# Mutating a minibinder against an Aspergillus DUF6924 domain-containing protein

Target sequence: MSLIPIICTHEVSPTVITSILSTAYEASSKIDSPPSLILIMTADAAELQKYTEDSVTMPPVESLQYPFLGWDIGKIAEFLQEDASETVVDYTTFLVADEKTASDEDTLLLIYSIEDSLESIRLCASYANSQAVSVSIATTDVGELWSLADEDGVYRGGPQRPPPRKGGEAPRKQL

Starting binder sequence: GEEEIKREIRALRKEAPEVKEEALGYRREIIRRGDDTSPETQYAKDMYMALLVKAFNLKMAAATLRAILRALREAAQ

Here is the predicted structure of the unmutated complex.
Amino acid sequence: MSLIPIICTHEVSPTVITSILSTAYEASSKIDSPPSLILIMTADAAELQKYTEDSVTMPPVESLQYPFLGWDIGKIAEFLQEDASETVVDYTTFLVADEKTASDEDTLLLIYSIEDSLESIRLCASYANSQAVSVSIATTDVGELWSLADEDGVYRGGPQRPPPRKGGEAPRKQL
Amino acid sequence: GEEEIKREIRALRKEAPEVKEEALGYRREIIRRGDDTSPETQYAKDMYMALLVKAFNLKMAAATLRAILRALREAAQ
């Protein structure tokens, strides 16, 4: 079993990360999806090798280290491909806690990366565990999530009723 | 030894994303075809499921090898 990394590129507080993890795992428990996320607090390859399948991050998170502050997504993807590929840490699917995470306290950016291709979708907390797992095991993909995202670009479970643009299929965004 | 196990873990971890990409190719075809009951759509569904099982088995094999590697390291102190 692979653990899906959470990478903080901004100083997102332990309280916010705890709230996001608690929300994600509570929602996932309702569909029997086990906690599968790991907060990465080191850029040292030797430390990544020490993680096991039991190294899942469980709330509360009491302290954080931020070795990835200001990293762009491409640099993170390269790091994971080089240093996590032989570990329990998934290197093609990861979550980023960024500046928007710090401000809205409820969303993470999901990245799917293979070779030189990157796709992303922002997830609300309740879907962070289940949808990251689904993308990591190919039971959904980023394009499907994006097609179901709200107008603000955040996936919150998809439309629960018909879109408001009935009759003439208006795009999610009008212009 | 340890080096052979590490090399095998690396190979399994490299192959699994490739298998997942192939599976996603078939998934995208299934979605594009919609409620099509054609033999081509059924073939894509069968391939998708087979590739998901293969990717899962590659991941489980890698996890087993990681557990063996840990046990060997612990025994060596």

All structures and effects on binding described here come from a structure prediction model, so they are presumably reasonable guesses, but none has been measured.

## The end of helix 2 and the face of helix 1

Following R70M, how does the binder's predicted binding compare with that of the starting design, our first reference? It is comparable. Arg70, on the binder's helix 2, rests against target Thr52 and forms a salt bridge with target Glu53. Methionine gives up both and only grazes target Gln49. This charge pair seems dispensable, perhaps because target Glu53 also pairs with binder Arg66. The reference stays as it is.

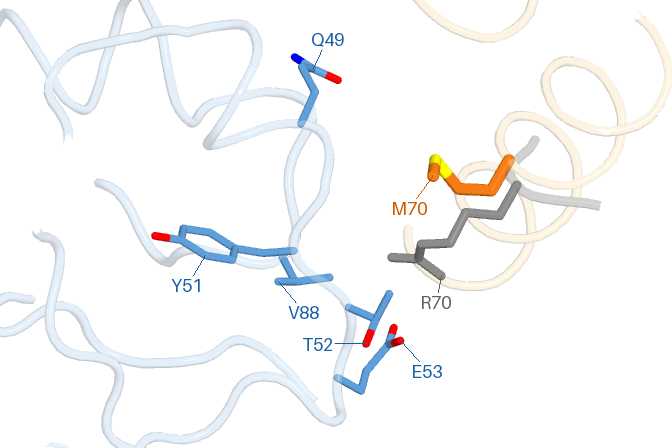
R70M near target Gln49, Thr52 and Glu53, with the old side chain in gray, the new one in orange and target residues in blue. Only one of the repeated predictions is pictured each time, with dashes for its possible hydrogen bonds; a bond that most other predictions lack is treated as absent in the text.

Is predicted binding diminished in the L24Y mutant? Yes, greatly. Binder Leu24, on helix 1, nestles against target Tyr112, Ala138 and Asp141. With tyrosine there, the model cannot place the binder reliably, so there are no new contacts to inspect. A likely reading is that the space suits a compact aliphatic side chain and cannot take a long, rigid ring. Leu24 is kept.

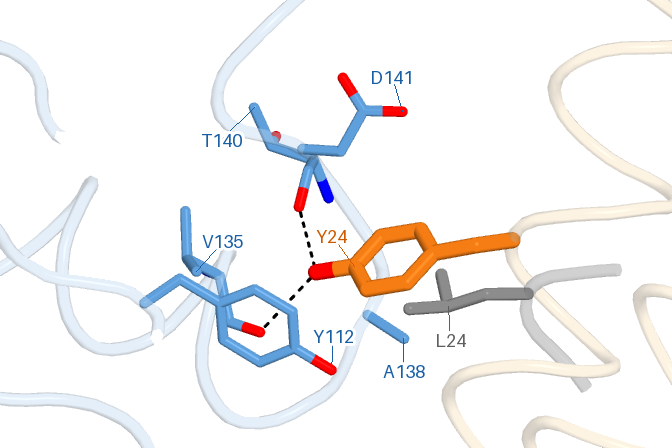
L24Y beside target Tyr112, Ala138 and Asp141.

Which is expected to bind more strongly, R13K or the reference? The mutant appears stronger. On binder helix 1, Arg13 hydrogen-bonds to target Ser2 and to the backbone of target Ala84, Ser85, Thr87 and Val89. Lysine loses the bonds to Ser2 and Ser85 but keeps the rest, along with the packing on target Ser85 and Tyr91 and a main-chain bond to Tyr91. Backbone carbonyls are good partners for either positive group, and the contacts do not explain why lysine comes out ahead. R13K becomes the reference.

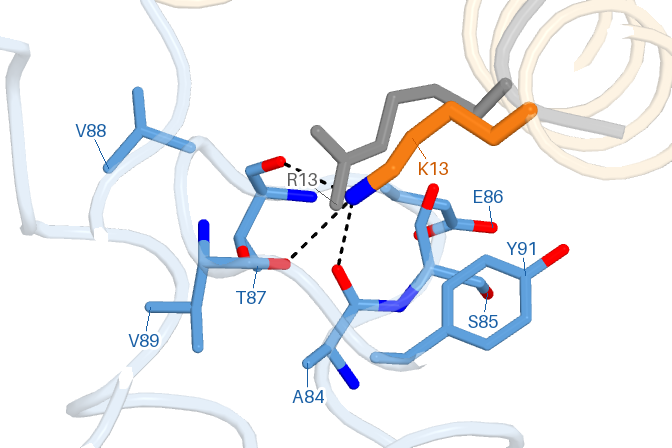
R13K at the target loop running from Ala84 to Tyr91.

How does R27N affect predicted binding? It probably underperforms the reference by a wide margin. Binder Arg27, on helix 1, hydrogen-bonds to the backbone of target Thr139 and lies against target Glu144, forming a salt bridge. The asparagine mutant yields no trustworthy arrangement of the complex. Being short and neutral, asparagine presumably can neither span these partners nor answer the glutamate's charge. Arg27 stays.

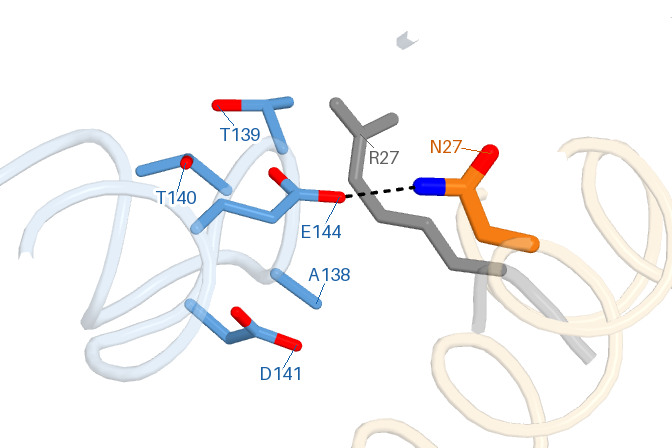
R27N near target Thr139 and Glu144.

## The target's Glu86 loop and Ser136 region

With K6A, how does modelled binding compare with the reference? It is about the same. Lys6, early in binder helix 1, leans on target Glu86, which alanine scarcely reaches. The contact appears peripheral, possibly because binder Ile9 and Arg10 already engage that glutamate. The mutation is not carried forward.

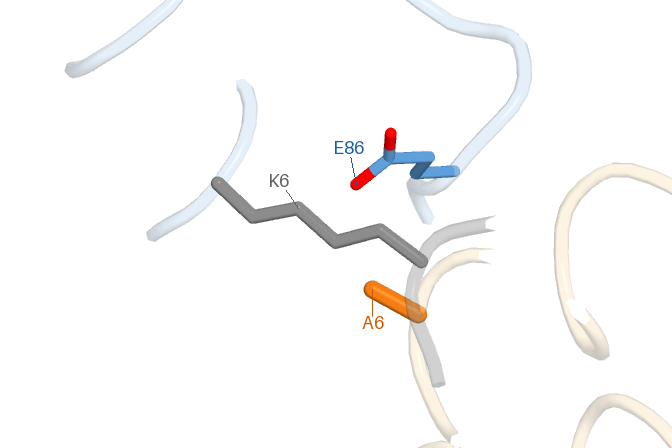
K6A next to target Glu86.

Does K20V weaken predicted binding? No, it is essentially undiminished. Binder Lys20, on helix 1, donates a hydrogen bond to the backbone of target Ser136 and lies along target Ile137 and Ala138. Valine keeps only the Ala138 contact. A small nonpolar side chain thus seems sufficient, and the hydrogen bond optional. The reference retains Lys20.

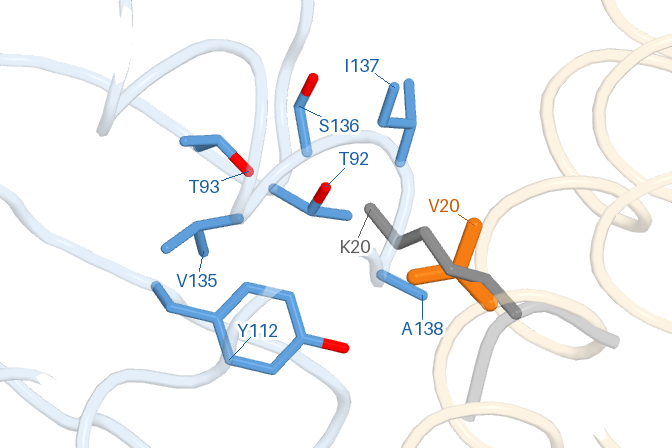
K20V facing target Ser136, Ile137 and Ala138.

Of K59D and the reference, which ranks higher in predicted binding? The mutant appears much stronger. Lys59, on binder helix 2, hydrogen-bonds to the backbone of target Ser136, whereas aspartate makes no lasting contact with the target. The contacts alone do not explain the gain. One possibility is that binder Lys20 and Lys59 crowd like charges around the same backbone site, and the mutation relieves this. K59D joins R13K in the reference.

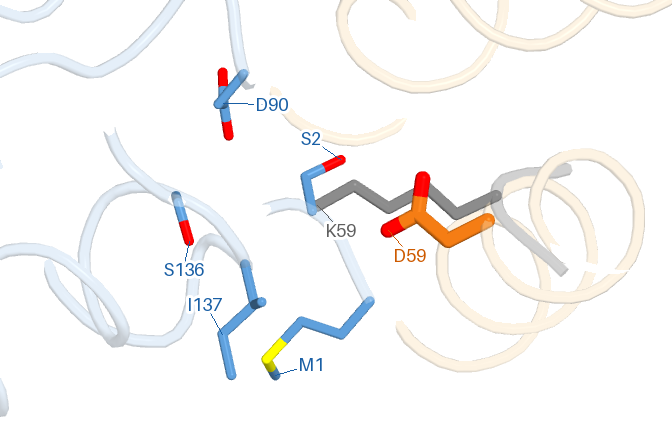
K59D near target Ser136 and Ile137.

What does the reversion K13R do to predicted binding now that Asp59 is present? It probably matches the reference. Arginine keeps the bonds to the backbone of target Thr87, Val89 and Tyr91 and still touches Ser85, but lacks lysine's bond to Ala84 and its packing on Tyr91. Elsewhere, binder Lys6 loses touch with target Glu86, and binder Lys20 with target Ile137. Lysine's earlier advantage therefore seems to depend on the rest of the design, and either positive residue serves here. Lys13 remains.

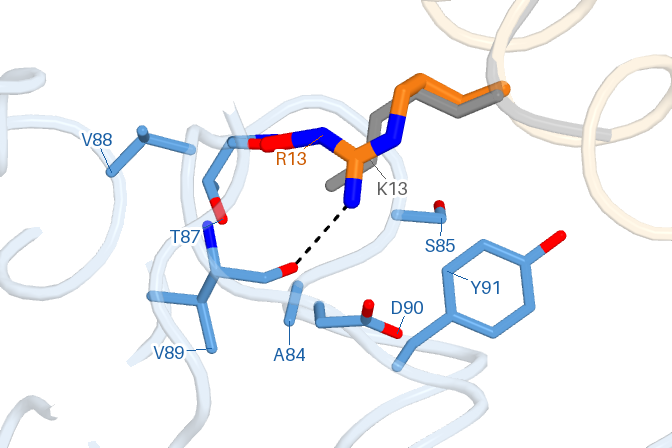
K13R among target Ala84, Ser85, Thr87, Val89 and Tyr91.

How does K6A compare in predicted binding when made in the reference that carries Asp59? Again it is comparable. As before, shortening binder Lys6 leaves only a glancing contact with target Glu86. The same result in both backgrounds supports the view that this packing contributes little. The reference is unchanged.

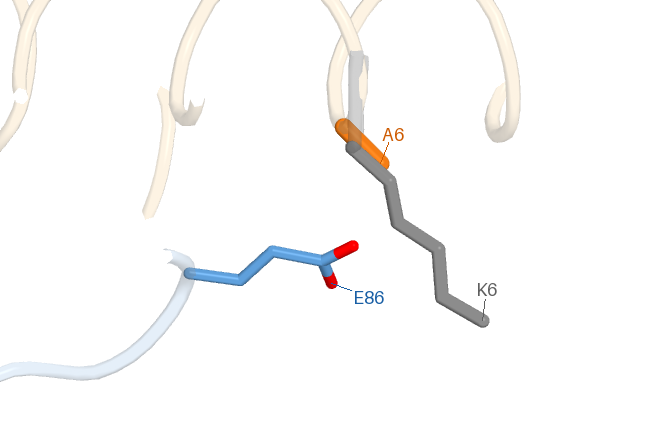
K6A in the Asp59 background, beside target Glu86.

Is binding expected to diminish with K20F? Yes, it is diminished. Phenylalanine still lies against target Ile137 and Ala138 but cannot make lysine's hydrogen bond to Ser136. Valine lacked that bond without penalty, although in an earlier reference, so bulk is the likelier cause. Other packing also disappears: binder Arg27 on target Thr139, binder Arg28 on target Asp141, and binder Leu52 on target Ala138. The ring may be nudging this part of the interface apart. Lys20 is kept.

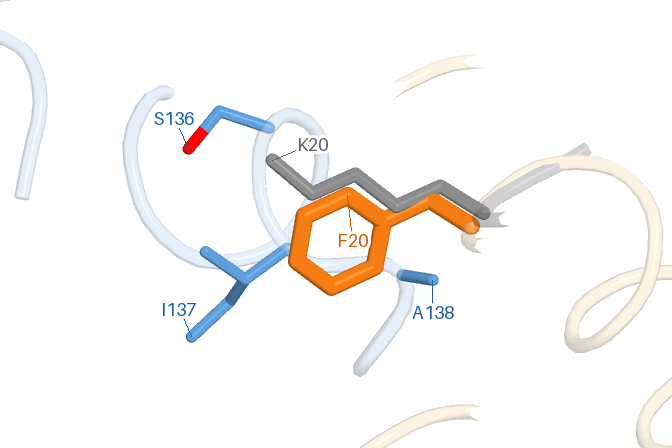
K20F against target Ser136, Ile137 and Ala138.

## Helix 2 opposite the target's Glu53 and Ala138

Which should bind more strongly in the model, A63Q or the reference? Neither, as they look equivalent. Binder Ala63, on helix 2, only brushes target Met1 and Glu53. The longer glutamine settles against Glu53 but forms no hydrogen bond with it. There seems to be room here, though filling it this way brings no evident benefit. Ala63 stays.

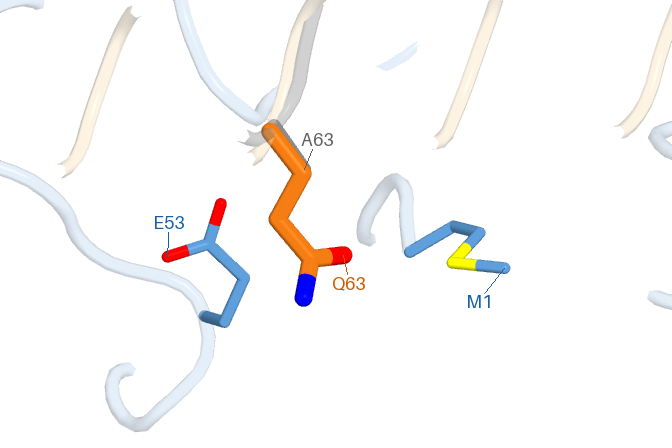
A63Q near target Met1 and Glu53.

How does Y48R fare in predicted binding? It probably falls far short of the reference. Tyr48, on binder helix 2, hydrogen-bonds to the backbone of target Ala138, while arginine makes only faint contact with Ala138 and Thr139. Helix 1 suffers too: binder Leu24 leaves target Tyr112, and binder Arg27 loses its hydrogen bond and packing with target Thr139. The rigid ring may both position its hydroxyl and brace the surrounding interface, which a flexible, charged chain would do poorly. Tyr48 is retained.

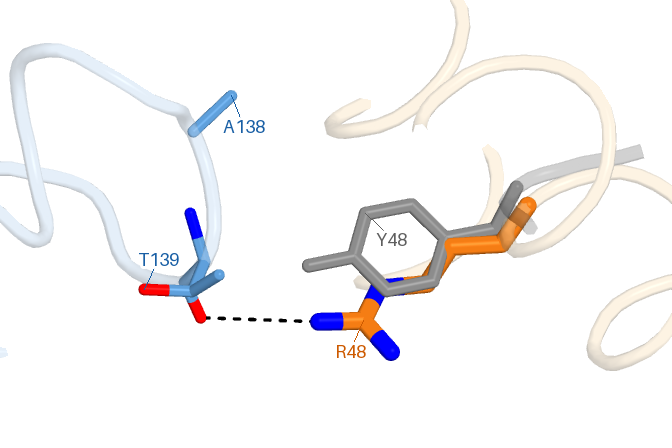
Y48R beside target Ala138 and Thr139.

## Helix 1 along the target's strands and loops

After E21S, how does computed binding compare with the reference? The two are comparable. Binder Glu21 hydrogen-bonds to Tyr112 and rests on Ile114, both in strands of the target. Serine is too short to do more than skim them. These contacts may add little overall, since a carboxylate gives up favorable contacts with water to make them. The reference keeps Glu21.

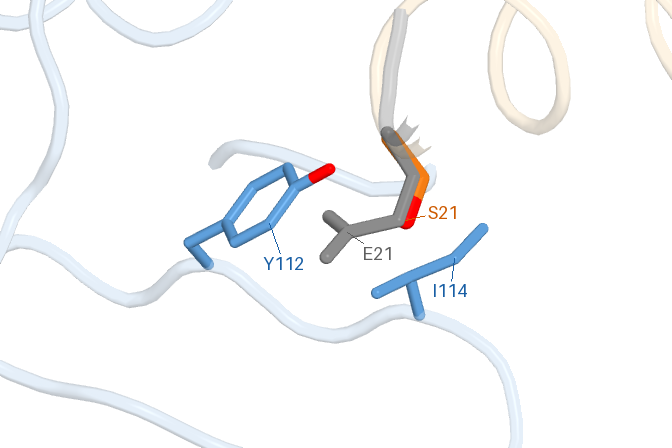
E21S opposite target Tyr112 and Ile114.

Does the charge reversal K6E reduce predicted binding? No, it is about level with the reference. Unlike lysine, the new glutamate hardly meets target Glu86, which may spare it much repulsion. Elsewhere, binder Pro17 takes over from Lys13 in packing on target Tyr91, and binder Arg66 trades its salt bridge with target Glu53 for bonds to the backbone of target Tyr51 and Glu86. A close approach of like charges, binder Glu18 and target Glu115, also disappears. These shifts bring no net gain, and Lys6 stays.

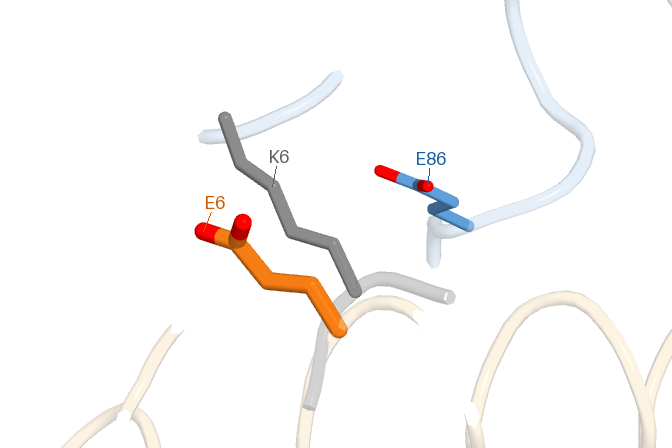
K6E next to target Glu86.

Between P17I and the reference, which is predicted to bind more strongly? The mutant appears stronger. Binder Pro17 touches target Thr92, and isoleucine covers both Thr92 and Tyr91. Binder Glu21 gains packing on target Tyr112, while binder Lys13 gains a bond to the backbone of target Ser85 and loses those to Ala84, Val89 and Tyr91. The broader nonpolar contact plausibly helps. So might removing a proline from within helix 1, since proline lacks the amide hydrogen that helical bonding needs. P17I is carried forward.

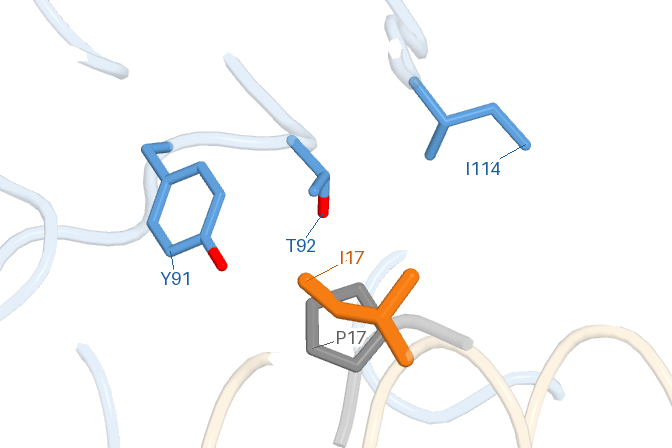
P17I near target Tyr91, Thr92 and Ile114.

## The resulting design

The best design overall carries R13K, K59D and P17I. It is predicted to bind far better than the starting design, and its interface is modelled with confidence.

Final binder sequence: GEEEIKREIRALKKEAIEVKEEALGYRREIIRRGDDTSPETQYAKDMYMALLVKAFNLDMAAATLRAILRALREAAQ

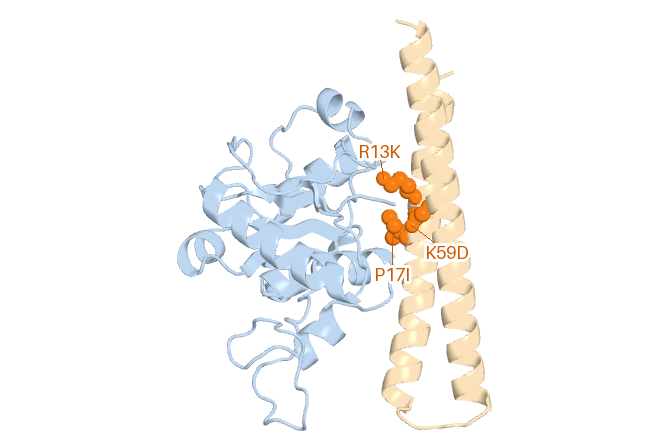
The whole final complex, with the target in pale blue, the binder in pale orange and the side chains that differ from the start as orange spheres.

## What this target wants from a binder

The predictions favor preserving the binder residues gathered around target Ala138 to Glu144. Position 24 suits a compact hydrophobic residue such as leucine. Position 27 suits arginine, which reaches both target Thr139 and Glu144, and position 48 suits tyrosine, which bonds to the backbone of target Ala138. Each was tested with only one replacement, so other options remain open.

Elsewhere on the binder, the predictions favor isoleucine over proline at 17, against target Tyr91 and Thr92, and aspartate over lysine at 59, even without a steady contact. At 13, lysine or arginine can engage the target's loop backbone, with lysine ahead in one background only. Positions 6, 21, 63 and 70 tolerate the mutations tried, and 20 accepts valine.

The changes to avoid, on these predictions, are aromatic bulk at 20 or 24, a short neutral residue at 27, and arginine in place of the tyrosine at 48.